Changing an antibody Fv against a DUF977 family protein

The target is a DUF977 family protein from the Klebsiella/Raoultella group.

Target sequence: MAKRTQLQKVRDVRRIIDFVKEHGRITTVQVAKMTGLSIKTARLDMQVAQRTGEIVRYGRLGLFRDLRATIDFDLANYDGRKNVGGCVENCMVEEAQM

Starting Fv, with heavy and light chains each numbered sequentially: VH: QVQLVQSGAEVKKPGASVKVSCKASGYDFTDYNINWMRQAPGQGLEWMGWILALLGTTKYADKFQGRVTFTLDTSISTAYMELSRLRSDDTAVYYCARADDDSDGLAYWGQGTLVTVSS VL: DVVMTQSPLSLPVTLGQPASISCRSSQSWPQGILSMYLHWYLQKPGQSPQLLIYKASNRASGVPDRFSGSGSGTDFTLKISRVEAEDVGVYYCMQNLLPPYTFGQGTKLEIK

Nothing here is measured in a lab: the structures are computed, and each effect is judged from the predicted interface.

1. Q: In CDR-H1, heavy Asp31 forms a salt bridge with target Lys9 and a backbone hydrogen bond to target Arg51, while heavy Tyr32 lies against that arginine. What do heavy D31F and Y32F do together? A: The pair is predicted to be harmless, and the starting design remains the template. Heavy Phe31 keeps the backbone bond and rests against target Lys9 and Val48, and heavy Phe32 still meets the arginine. Added nonpolar contact may offset the lost salt bridge.

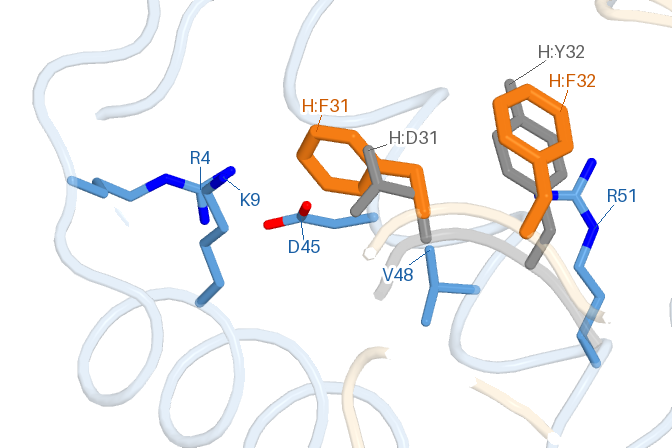
Heavy D31F and Y32F near target Lys9, Val48 and Arg51, with old side chains gray, new ones orange and target residues blue. Here and below, any dashes link polar atoms that lie close in one sampled model; the text counts only contacts that most of the models share.

2. Q: What if heavy D31N alone removes the charge that pairs with target Lys9? A: This mutant comes out ahead in the prediction and becomes the template. Heavy Asn31 hydrogen-bonds to target Lys9, touches target Val48 and keeps the backbone bond to target Arg51. A neutral amide probably suits a spot between a charged group and a hydrophobic one.

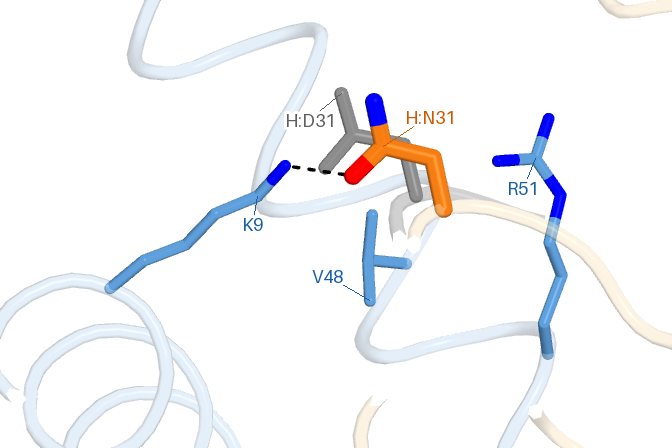
Heavy D31N with target Lys9, Val48 and Arg51.

3. Q: Heavy Y32L replaces the ring lying against target Arg51 with a branched aliphatic side chain. How does it fare? A: It is predicted to bind far worse and is dropped. No reliable pose emerges, so its contacts are unknown. Since phenylalanine is tolerated in mutant 1, the likely loss is a flat aromatic face against the arginine, rather than the hydroxyl.

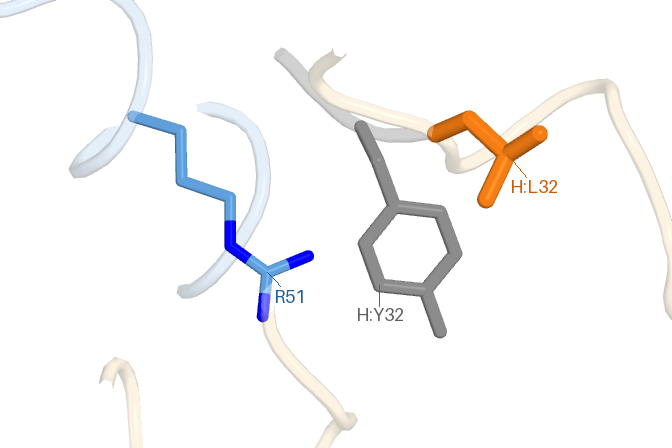
Heavy Y32L beside target Arg51.

4. Q: Light Ile33, in CDR-L1, sits against target Tyr58 and Leu67. What follows from light I33F? A: The prediction is about level, so the template keeps isoleucine. Light Phe33 holds both contacts and reaches target Thr70, while light Met36 loses touch with target Gly59. There seems to be room for a ring but little to gain from it.

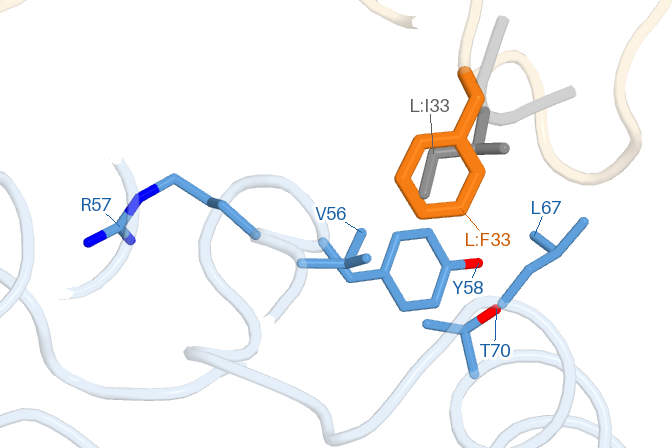
Light I33F with target Tyr58, Leu67 and Thr70.

5. Q: Heavy Asp102 in CDR-H3 only grazes target Gln47, and light Met36 in CDR-L1 contacts target Tyr58 and Gly59. What is the effect of heavy D102E with light M36L? A: The mutant is a better predicted binder, and both changes enter the template. Heavy Glu102 has no lasting target contact, light Leu36 keeps target Tyr58, and heavy Asp101 now leans against target Gln47. Either a shift in CDR-H3 or the less flexible leucine could be responsible.

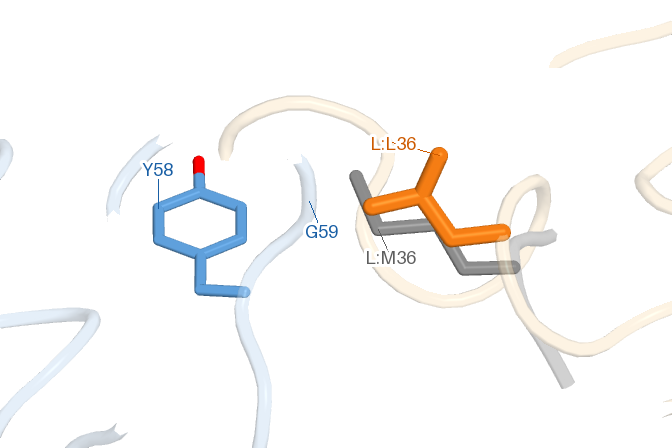
Light M36L beside target Tyr58 and Gly59.

6. Q: Heavy Asp28 in CDR-H1 forms a salt bridge with target Lys9, and heavy Asn31 contacts target Lys9, Val48 and Arg51. What happens with heavy D28R and N31S? A: The mutant falls far behind in the prediction, and the template stands. It cannot be placed on the target with confidence. Arginine may repel the lysine that aspartate attracts, though the serine could also contribute.

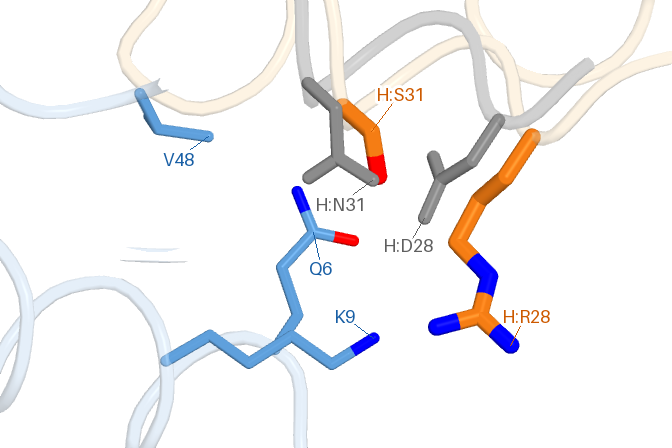
Heavy D28R and N31S near target Gln6, Lys9 and Val48.

7. Q: Heavy N31S, at the position touching target Lys9, Val48 and Arg51, now comes with light I33L, at the position touching target Tyr58 and Leu67. How does this pair do? A: It is predicted to be very harmful and is discarded. Heavy Ser31 keeps the hydrogen bonds but misses target Val48, and light Leu33 retains only target Tyr58. Thinner nonpolar contact at either site may matter, although these modest losses do not clearly explain so large a drop.

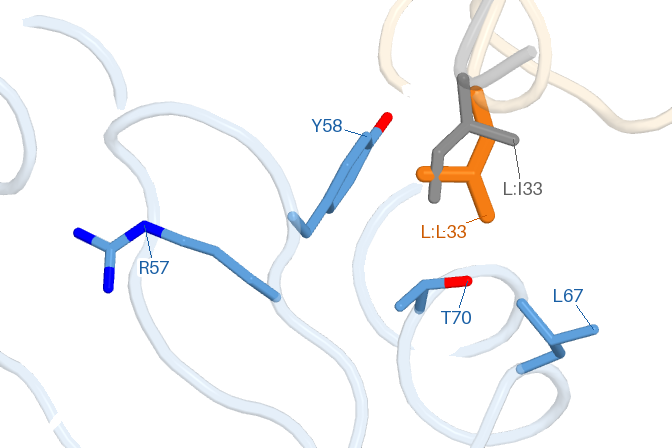
Light I33L with target Tyr58, Leu67 and Thr70.

8. Q: In CDR-L1, light Trp29 rests on target Leu67, while light Tyr37 hydrogen-bonds to target Gln50 and the backbone of target Arg57. What do light W29Y and Y37N do? A: They give a poorer predicted binder, and neither is kept. Neither new residue holds a steady target contact. Light Ile33 and Leu36 also lose target Tyr58, although light Gln31 gains hydrogen bonds to it and to the backbone of target Thr70. The smaller side chains probably fall short of their partners and let the loop shift.

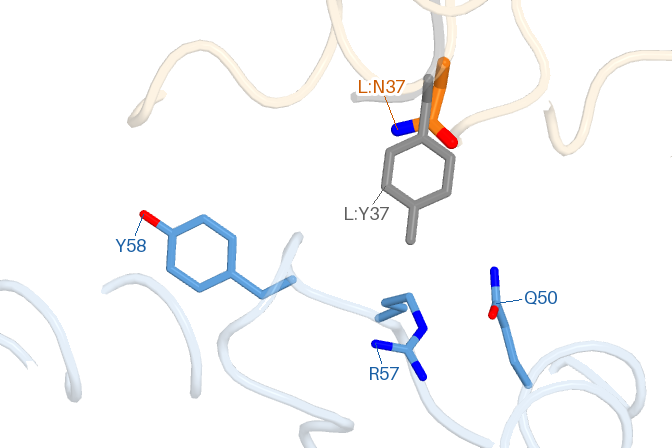
Light Y37N near target Gln50, Arg57 and Tyr58.

9. Q: Heavy Leu54 in CDR-H2 lies against target Lys9 and Val10, and light Pro30 in CDR-L1 touches target Ile71. Where do heavy L54N and light P30I leave the design? A: It is predicted to bind much worse, so the template is unchanged. There is no trustworthy pose to inspect. A polar amide may suit the nonpolar helix surface poorly, or removing the proline may loosen CDR-L1.

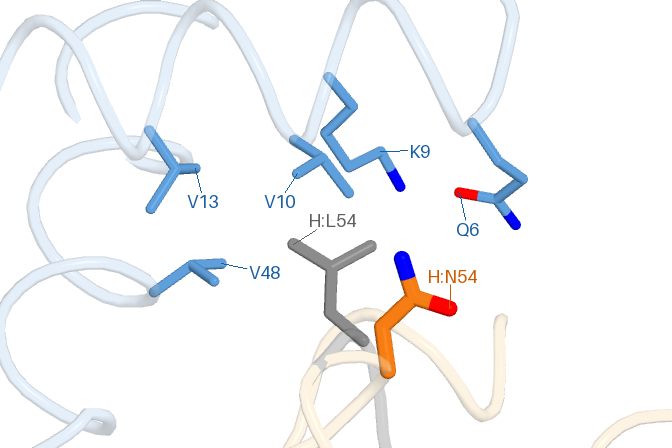
Heavy L54N, with the mutant laid onto the template's pose, near target Lys9, Val10 and Val13.

10. Q: Heavy Asp101 in CDR-H3 touches target Gln47, makes a backbone hydrogen bond to it and forms a salt bridge with target Arg51. Light Gln31 in CDR-L1 contacts target Tyr58. What comes of heavy D101L with light Q31Y? A: The mutant comes out far behind in the prediction and is set aside. Its binding mode is uncertain. Losing an acid beside the arginine and crowding CDR-L1 with a ring are both plausible causes.

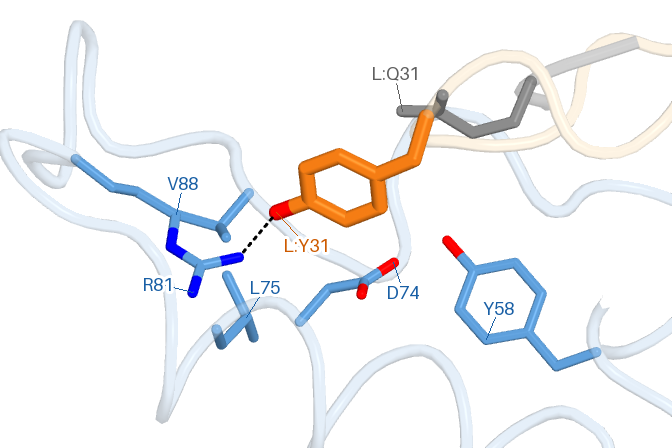
Light Q31Y near target Tyr58, Asp74 and Leu75.

11. Q: Light I33M puts an unbranched side chain where isoleucine meets target Tyr58 and Leu67. What is the result? A: The change is predicted to be harmful, and isoleucine stays. Light Met33 keeps both contacts, but light Leu36 loses target Tyr58 and light Leu97 loses target Leu67. Isoleucine and phenylalanine, being less flexible, may support the surrounding residues better.

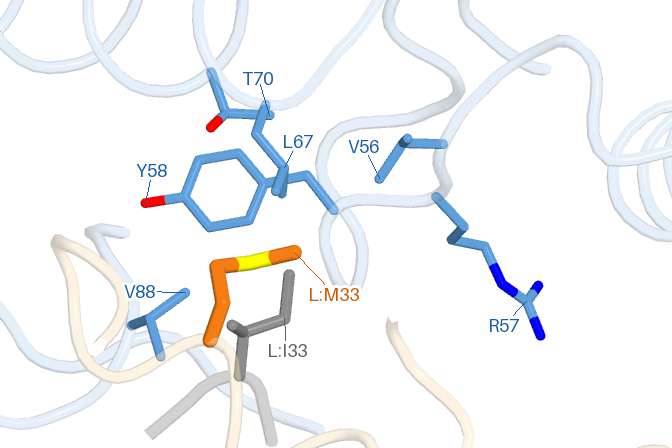
Light I33M with target Tyr58, Leu67 and Thr70.

12. Q: Heavy Asp28 pairs with the charge of target Lys9, and heavy Leu54 covers target Lys9 and Val10. How do heavy D28T and L54P fare? A: The mutant is a far poorer predicted binder and is not carried forward. No dependable complex is predicted. Threonine cannot form the salt bridge, and proline offers less nonpolar reach and may distort CDR-H2, so either could be the cause.

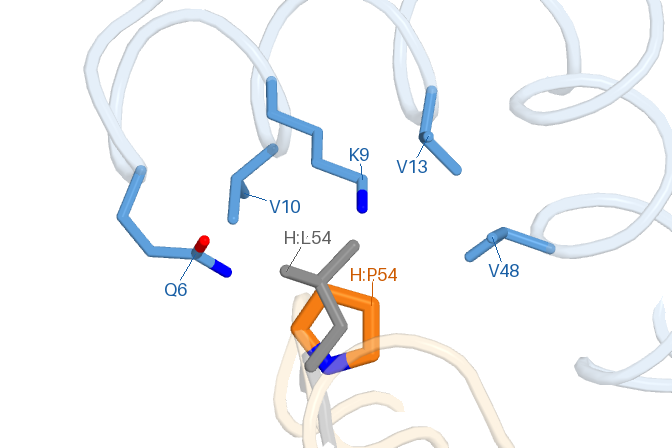
Heavy L54P near target Lys9, Val10 and Val13.

13. Q: Heavy Asn33 in CDR-H1 lies against target Arg51 and hydrogen-bonds to its backbone, while light Leu36 touches target Tyr58. What about heavy N33E with light L36T? A: Predicted binding is far worse, and the template holds. The contacts cannot be read reliably. Glutamate might seem a natural partner for arginine, but it is longer than asparagine and its side chain cannot donate a hydrogen bond to a backbone carbonyl. That may be the problem, or threonine may be too short for the tyrosine.

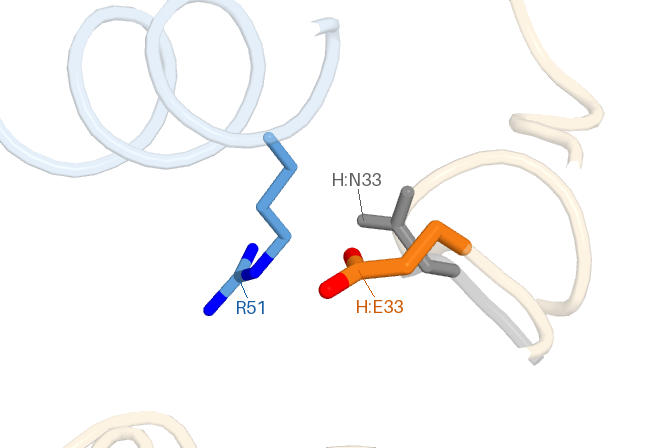
Heavy N33E beside target Arg51.

14. Q: Heavy Tyr32 rests against target Arg51, and light Leu36 against target Tyr58. What do heavy Y32E and light L36V bring? A: The mutant comes out behind in the prediction, and both changes are dropped. Heavy Glu32 lies against target Arg51, forms a salt bridge with it and hydrogen-bonds to target Gln47. However, the backbone hydrogen bonds linking heavy Asn31 and Asn33 to that arginine disappear, and light Val36 makes no steady contact. The new charge pair apparently fails to repay these losses.

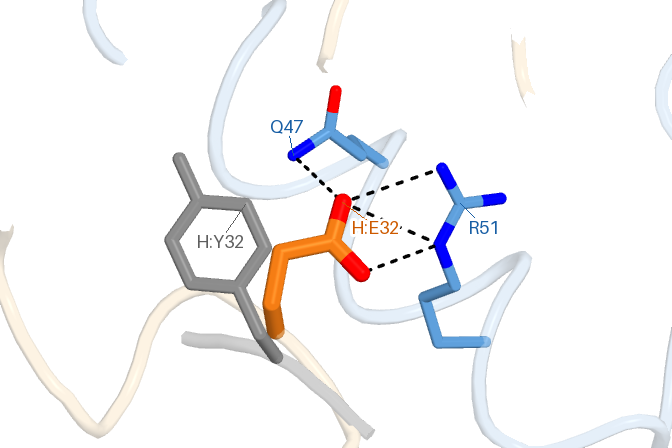
Heavy Y32E with target Gln47 and Arg51.

15. Q: Neither light Gly32 in CDR-L1 nor light Lys55 in CDR-L2 has a lasting target contact. What happens with light G32R and K55D? A: The pair is predicted to be helpful and joins the template. Light Arg32 forms a salt bridge with target Asp74, while light Asp55 finds no steady partner. Heavy Asp101 loses its salt bridge with target Arg51 and its packing against target Gln47, and light Pro30 leaves target Ile71. The new salt bridge is a plausible reason for the gain, but neither change is tested alone.

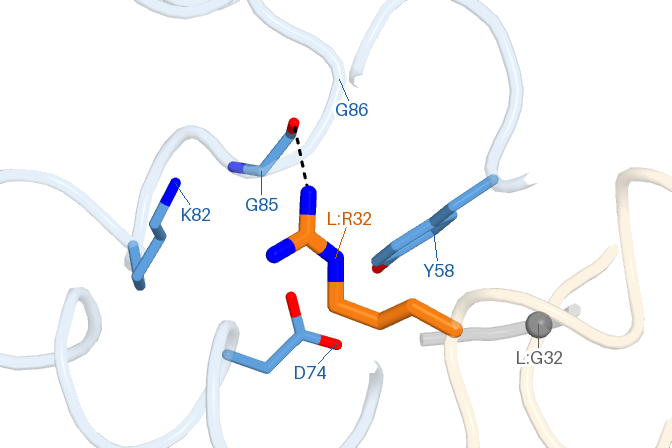
Light G32R near target Tyr58, Asp74 and Lys82.

The best design overall is mutant 15, carrying heavy D31N and D102E with light G32R, M36L and K55D. It is a far better predicted binder than the start, and its interface is modelled with confidence.

Final sequence: VH: QVQLVQSGAEVKKPGASVKVSCKASGYDFTNYNINWMRQAPGQGLEWMGWILALLGTTKYADKFQGRVTFTLDTSISTAYMELSRLRSDDTAVYYCARADDESDGLAYWGQGTLVTVSS VL: DVVMTQSPLSLPVTLGQPASISCRSSQSWPQRILSLYLHWYLQKPGQSPQLLIYDASNRASGVPDRFSGSGSGTDFTLKISRVEAEDVGVYYCMQNLLPPYTFGQGTKLEIK

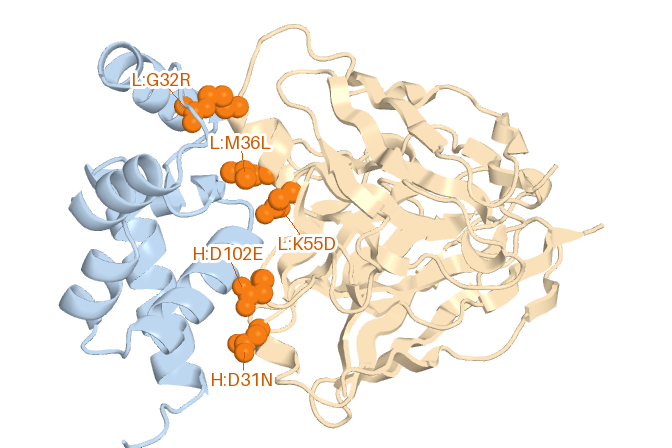
The whole final complex, with the target pale blue, the binder pale orange and side chains that differ from the start as orange spheres.

On the heavy chain, the predictions favor a CDR-H1 that spans target Lys9 and Arg51. Single changes support the neutral amide of heavy Asn31 and an aromatic ring at heavy position 32. Paired changes suggest, less firmly, keeping the acid of heavy Asp28 by target Lys9, heavy Asn33 on the backbone of target Arg51, hydrophobic heavy Leu54 on target Val10, and heavy Asp101 by target Gln47.

On the light chain, they favor nonpolar cover for target Tyr58, with isoleucine or phenylalanine at light position 33. Paired changes also point to leucine at light position 36, light Tyr37 reaching the backbone of target Arg57, and a positive light Arg32 facing target Asp74.

The predictions argue directly against leucine at heavy position 32 and methionine at light position 33. More tentatively, they disfavor a positive charge beside target Lys9, shorter side chains at established contacts, and salt bridges gained at the expense of the backbone hydrogen bonds around target Arg51.